Engineer: The target is an XRE family transcriptional regulator from Eubacterium, possibly a single domain of it.

Target sequence: MFYYNIKESGKRIKELRKAKGLTQEKLSEKIGISCQGLKMIECGINGARIDTFVYLAEVLDTTIDYLVLGRSCMVIDDE

Starting nanobody, numbered sequentially along the chain: EVQLVESGGGLVQPGGSLRLSCTASGMGAIVLRVGWYRQAPGNQRELAATIGMNGRPTYADSVKGRFTISRDKNTVYLQMNSLKPEDTAVYYCHLLVSYGGSTLATYWGQGTQVTVSS

A model of the two together, with the target as the first chain:
Amino acid sequence: MFYYNIKESGKRIKELRKAKGLTQEKLSEKIGISCQGLKMIECGINGARIDTFVYLAEVLDTTIDYLVLGRSCMVIDDE
Amino acid sequence: EVQLVESGGGLVQPGGSLRLSCTASGMGAIVLRVGWYRQAPGNQRELAATIGMNGRPTYADSVKGRFTISRDKNTVYLQMNSLKPEDTAVYYCHLLVSYGGSTLATYWGQGTQVTVSS
């Protein structure tokens, strides 16, 4: 069952940020929040607001569904 | 482990078209980003096109308007139109995946040669 796990969501944000070669400073600038705010989100101390997730999905070329729930329809099946 | 099978390369005249495909298979991994890189002789491997989970493509300036990346399930395609001699390179499929949590992996295809020459 999928649910919003703030710590796991923060890890997914961090992973995708790193995969795009973005620093926390650069990503926070692009999404319009403080660098400290992004750090707290990535560490799982604070949840992100819905509008922050919209900007994150845009900048990280992903979906809110993946960032919040870890859910995706792009899964490799072994057949 | 993910396996990548590339196809569609070859020899084509300037102005021609080719369609590359890359089919991924393997243990259940979430595809975060897939793309095509290319490497001409004597050059570093460079990005040509990528597509993320949201379906948004990104292109190098040198190929914009001529190349189109798309995906259909486990297969990613690169449609290359109006090919030029400077597009001659080995094209590599590149896959970024997650196995859940913070476990990321990167996979490369073996490469397929594209040669644009009269």

Analyst: Every structure and binding effect discussed here is computed rather than measured.

Engineer: The first trial makes V34M in the binder's CDR1 and M53L in CDR2. What happens?

Analyst: Computed binding goes up, and both changes are kept. The starting design has no reliable placement on the target, but now binder L53 forms a backbone-to-backbone hydrogen bond with target D61 and rests against target T62, T63, Y66, S72 and M74. Binder M34 makes no lasting contact. Branched leucine may fit this patch better than flexible methionine, though an indirect contribution from V34M is also possible.

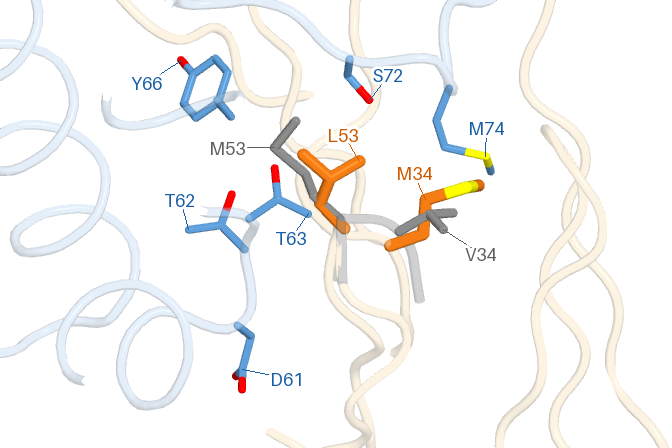
M53L and V34M are shown with target D61, T62, T63, Y66, S72 and M74, with old side chains gray, new ones orange and target residues blue. The close-ups each come from a single predicted structure, whose polar contacts are dashed; a bond that most other predictions lack is treated as absent in the text.

Engineer: What about N54S in CDR2 with S98L in CDR3?

Analyst: Predicted binding is sharply reduced, so neither stays. In the running best, binder N54 lies against target D61 and T62, and binder S98 against target Y66. Afterward, the complex cannot be modelled with confidence. Shortening one side chain may remove packing, while enlarging the other may crowd the tyrosine.

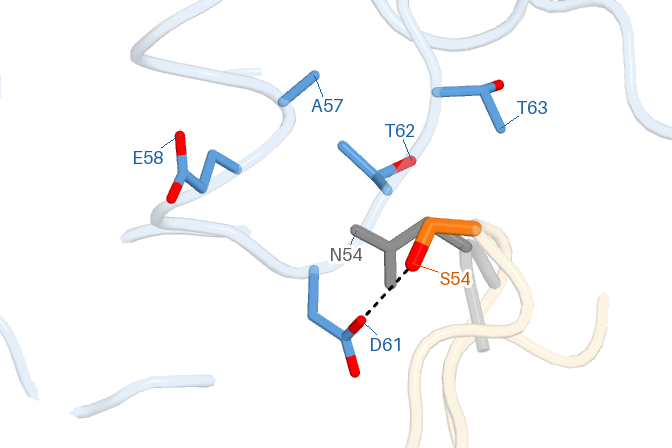
N54S is shown with target A57, E58, D61, T62 and T63.

Engineer: And L32Y in CDR1 together with L53G?

Analyst: That pair is expected to hurt badly and is dropped. Binder L32 ordinarily contacts target L16 and Y66, but this variant finds no dependable binding position. Tyrosine may be too large for that hydrophobic spot, and glycine removes the side chain covering the patch around target T62. Either could be responsible.

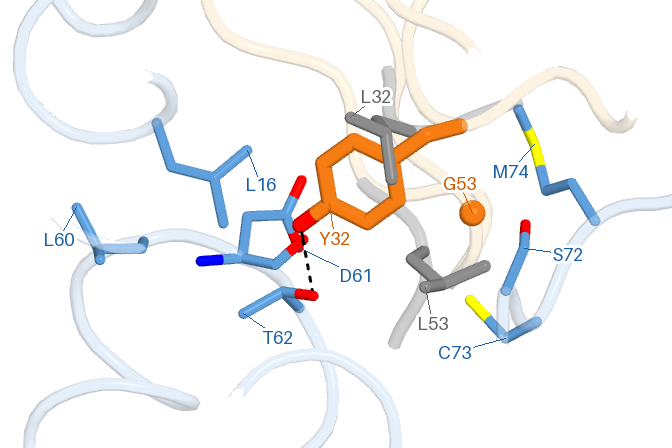
L53G and L32Y appear with target residues including L16, D61, T62, S72 and M74.

Engineer: How does G28Y in CDR1 fare?

Analyst: The predicted effect is positive, making this the running best. Glycine only grazes target I76 and D78, whereas tyrosine settles against target V75. Covering that hydrophobic strand residue seems to outweigh losses elsewhere: binder I30 leaves target S72, and binder R56 loses its packing and salt bridge with target D61.

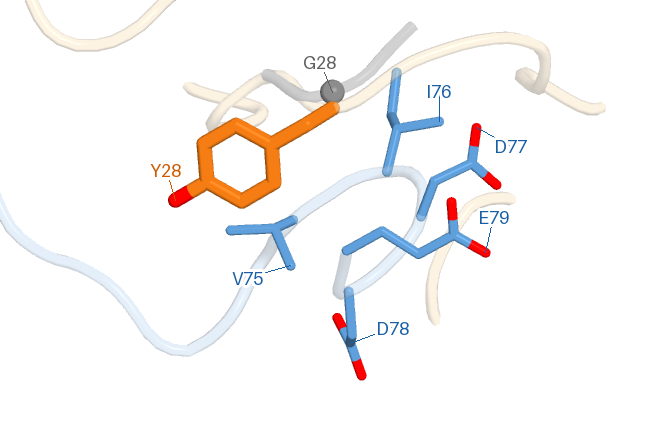
G28Y is shown with target V75 through E79.

Engineer: What does G52A do in CDR2?

Analyst: Computed binding goes down, so glycine stays. Alanine presses on target D61, which glycine only brushes. Binder R56 regains its salt bridge to that aspartate, and binder S98 gains a hydrogen bond to target Y66. However, binder L53 loses its backbone bond to target D61, and binder R33 and S102 lose hydrogen bonds to target A19 and E8, respectively. Even one added methyl group may shift how the binder sits.

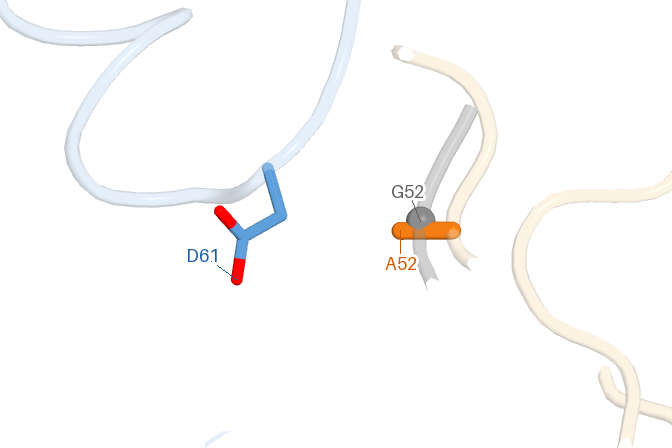
G52A appears with target D61.

Engineer: Suppose Y28F is paired with S102I in CDR3?

Analyst: The predicted effect is strongly negative, and both are discarded. Before the changes, binder Y28 contacts target V75, while binder S102 hydrogen-bonds to target E8 and lies against target K11. Afterward, no convincing complex emerges. Each change removes a hydroxyl, and isoleucine adds hydrophobic bulk beside charged residues, but their effects cannot be separated.

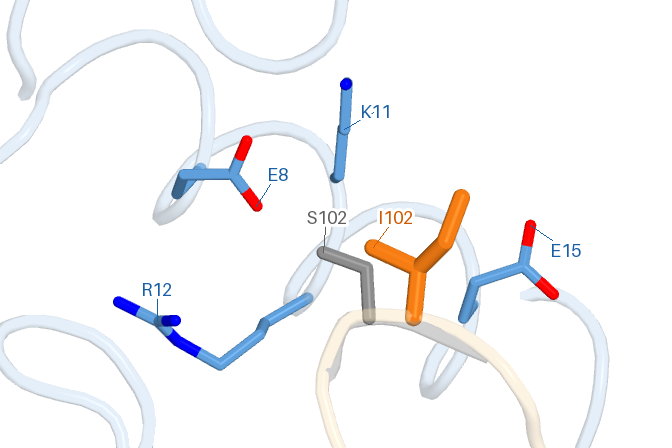
S102I is shown with target E8, K11, R12 and E15.

Engineer: What about Y28R and S102Y at those same positions?

Analyst: Predicted binding is reduced, leaving the running best in place. Binder R28 gives up the contact with target V75 and merely skims target I76 and D77. Binder Y102 lies across target E8, K11 and R12 but lacks serine's hydrogen bond. The added packing apparently fails to repay those losses.

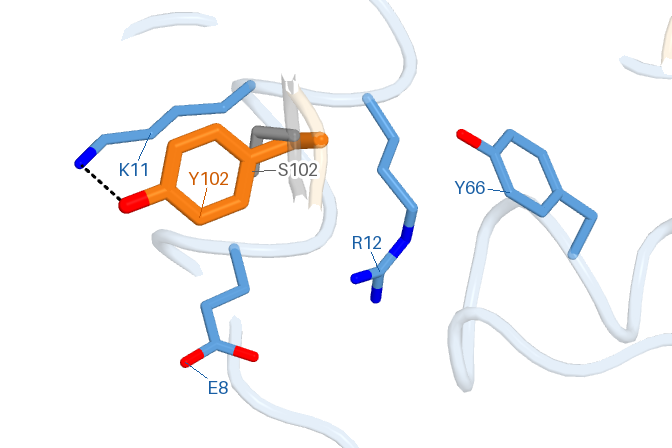
S102Y appears with target E8, K11, R12 and Y66.

Engineer: How does L53N do on its own?

Analyst: Predicted binding is essentially unchanged, so leucine is retained. Asparagine hydrogen-bonds to target T62 and touches target T62 and M74, but loses leucine's broader packing and the backbone bond to target D61. Meanwhile, binder V31 reaches target V75, and binder N54 bonds to the backbone of target T62. Gains and losses seem to cancel.

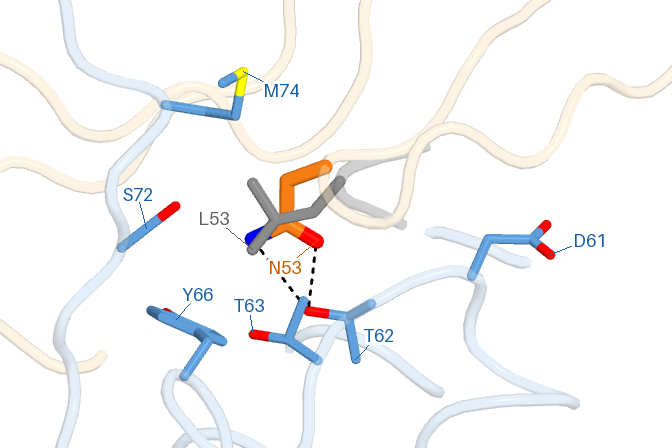
L53N is shown with target D61, T62, T63, Y66, S72 and M74.

Engineer: What comes of V97L and S102D, both in CDR3?

Analyst: Computed binding stays about level, and neither is carried forward. The longer binder L97 rests on target I76, which valine scarcely reaches. Binder D102 forms a salt bridge with target K11, but puts a negative charge beside target E8, formerly a hydrogen-bond partner. Attraction and repulsion may offset each other on this surface of mixed charge.

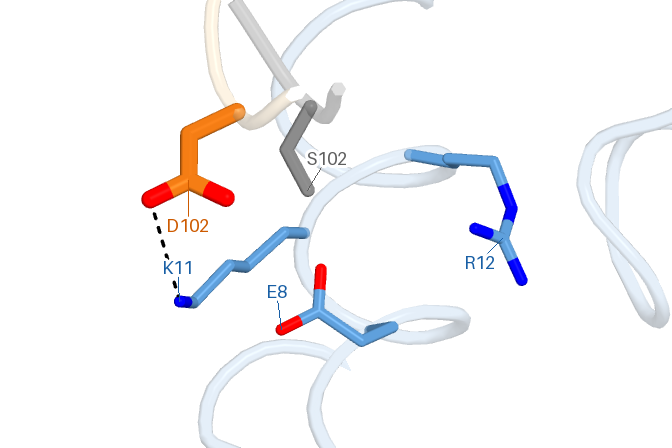
S102D appears with target E8, K11 and R12.

Engineer: And I30F in CDR1 combined with G52A?

Analyst: Computed binding falls steeply, so the pair is rejected. Binder I30 normally sits against target Y66 and R71, with binder G52 just reaching target D61, but the variant has no reliable docked arrangement. G52A is already unfavorable alone, and the larger drop suggests that the phenylalanine ring adds a problem, perhaps crowding.

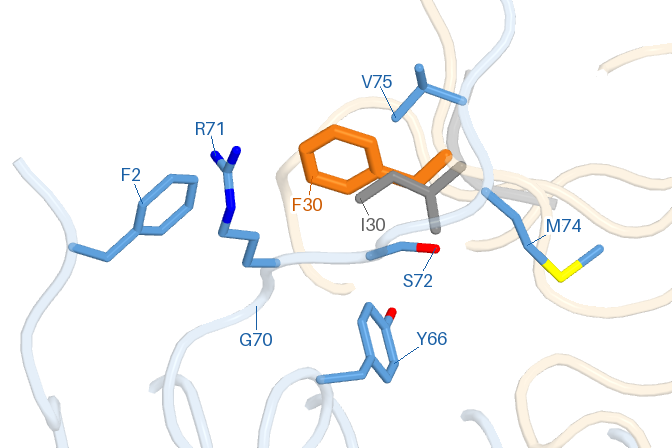
I30F is shown with target residues including Y66, R71 and S72.

Engineer: What does Y28M do by itself?

Analyst: It is expected to hurt, and tyrosine stays. Methionine contacts target D77 instead of V75, while binder I30 recovers its contact with target S72. A flexible nonpolar chain beside an aspartate is probably a poor exchange for an aromatic ring against valine.

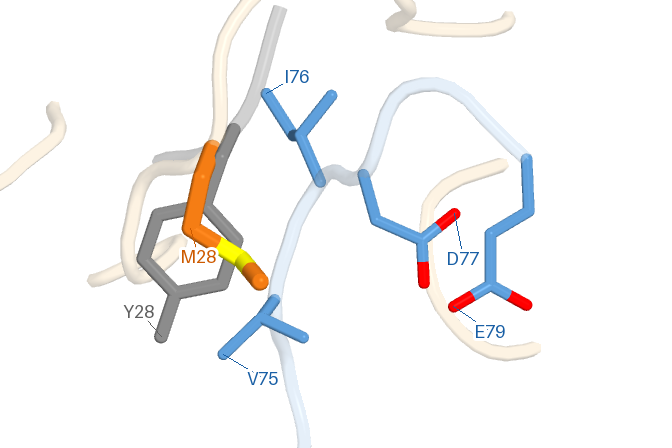
Y28M appears with target V75, I76, D77 and E79.

Engineer: How about R33E in CDR1 with S102A?

Analyst: Predicted binding is improved, and both join the running best. Binder R33 hydrogen-bonds to the backbone of target A19 but sits near the positive target K20. Glutamate replaces that likely repulsion with a salt bridge. Binder A102 gives up the bond to target E8 and nestles against target K11 and R12, and binder R56 regains its salt bridge with target D61. The charge reversal is a plausible explanation, although this trial does not isolate it.

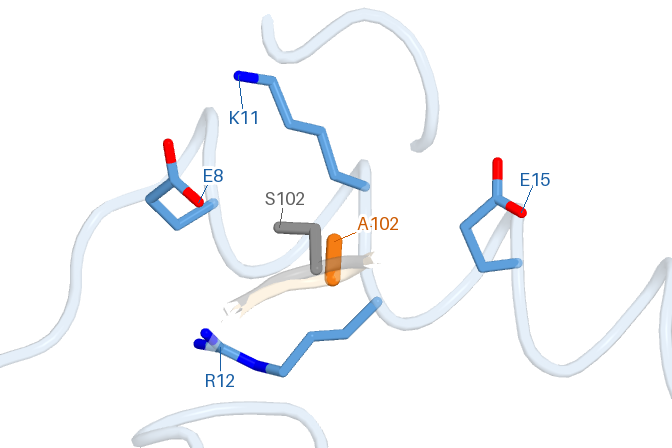
S102A is shown with target E8, K11, R12 and E15.

Engineer: What happens with S98M in CDR3?

Analyst: Predicted binding is greatly reduced, so serine remains. Binder S98 fits against target Y66, and with methionine the model no longer settles on a binding mode. Along with the earlier trial containing S98L, this suggests there is little room for a larger hydrophobic side chain.

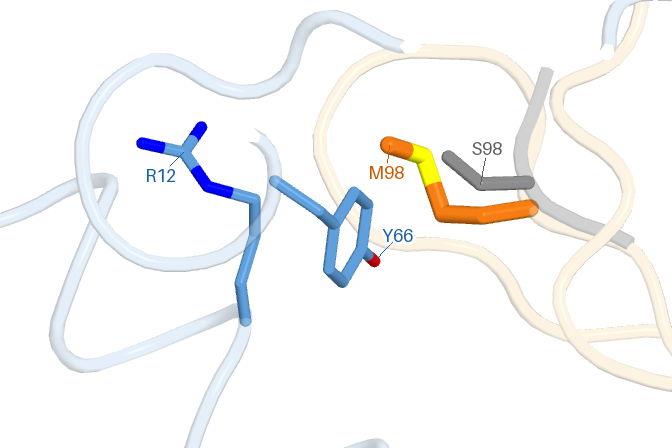
S98M appears with target R12 and Y66.

Engineer: And T106N, further along CDR3?

Analyst: This change is expected to help and is kept. Neither threonine nor asparagine holds a steady contact with the target. Elsewhere, the backbone of binder G26 gains a hydrogen bond to target D78, and binder L53 loses contact with target T63. The effect may be indirect, as the local contacts don't explain it.

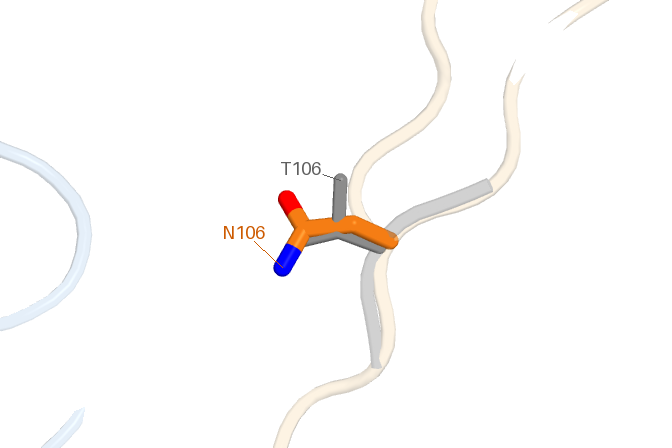
T106N is shown with no target residue near enough to draw.

Engineer: What does L53N do alongside P57L in CDR2?

Analyst: Computed binding goes up, and both are carried forward. Binder N53 sheds leucine's packing against target Y66, S72 and M74, but this time keeps the backbone bond to target D61 and hydrogen-bonds to target T62, T63 and S72. An amide can both donate and accept hydrogen bonds, which suits this polar patch. Binder I30 gains contact with target S72 and binder V31 with target M74 and V75, while binder V2 leaves target I76.

Binder position 57 has no stable target contact before or after. Removing proline might let the loop place asparagine better, but the running best has also changed since L53N was neutral alone, so the cause is uncertain.

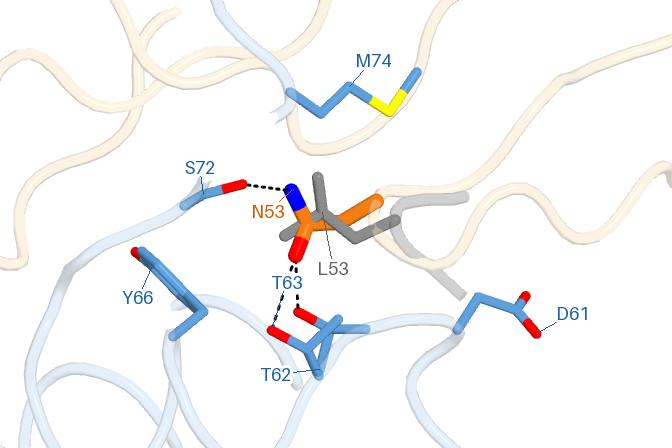
L53N appears with target D61, T62, T63, Y66, S72 and M74.

Engineer: What is the effect of L95G in CDR3?

Analyst: The predicted effect is negative, and leucine stays. Binder L95 makes only glancing contact with target I76, and glycine has no consistent contact. Binder V2 returns to target I76, but binder L32 loses target L16. Leucine at 95 may therefore brace the neighboring loops.

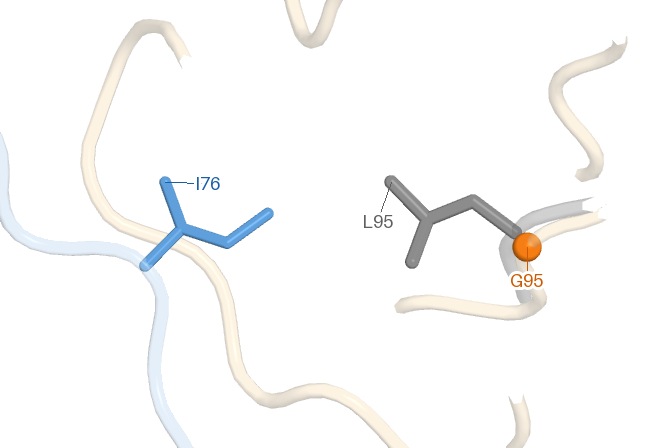
L95G is shown with target I76.

Engineer: Which design is best overall?

Analyst: It carries G28Y, R33E, V34M, M53N, P57L, S102A and T106N. Its predicted binding is far better than the starting design's, and its interface is modelled with confidence.

Final sequence: EVQLVESGGGLVQPGGSLRLSCTASGMYAIVLEMGWYRQAPGNQRELAATIGNNGRLTYADSVKGRFTISRDKNTVYLQMNSLKPEDTAVYYCHLLVSYGGATLANYWGQGTQVTVSS

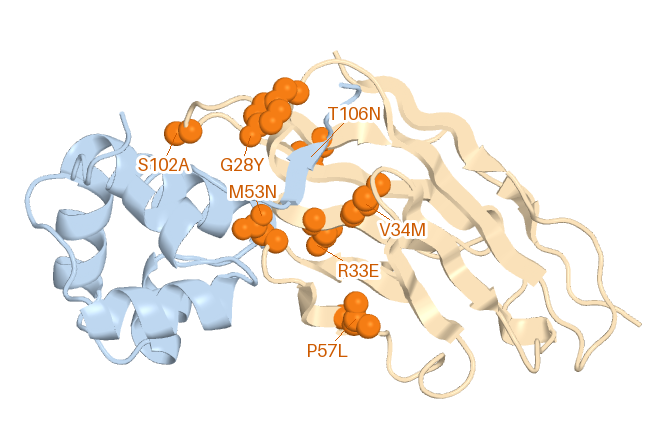
The whole final complex is shown with the target pale blue, the binder pale orange and side chains that differ from the start as orange spheres.

Engineer: So what does this target want from a binder?

Analyst: The predictions favor a CDR1 that runs along the target's strand, with binder A29 and V31 making backbone hydrogen bonds to target I76 and M74. Hydrophobic packing surrounds that pairing: binder Y28 meets target V75, binder I30 and L32 meet target Y66, and binder I51 meets target M74. The binder's framework joins in through A24, R71 and N74. Tyrosine is the preferred residue among those tried at binder position 28.

Nearby, the favored design is polar. Binder N53 and N54 hydrogen-bond to the loop around target T62, acidic binder E33 pairs with target K20, and basic binder R56 pairs with target E58 and D61. In CDR3, binder L96 and L104 cover target A19, E15 and L16 on a helix, while the small binder S98 and A102 fit against target Y66 and target K11 and R12, respectively.

The predictions argue against enlarging binder G52 or S98 and against stripping the side chain from binder L95. Aromatic rings at binder positions 30 and 32, glycine at 53, serine at 54 and bulky residues at 102 also look unfavorable, though that evidence comes only from paired changes.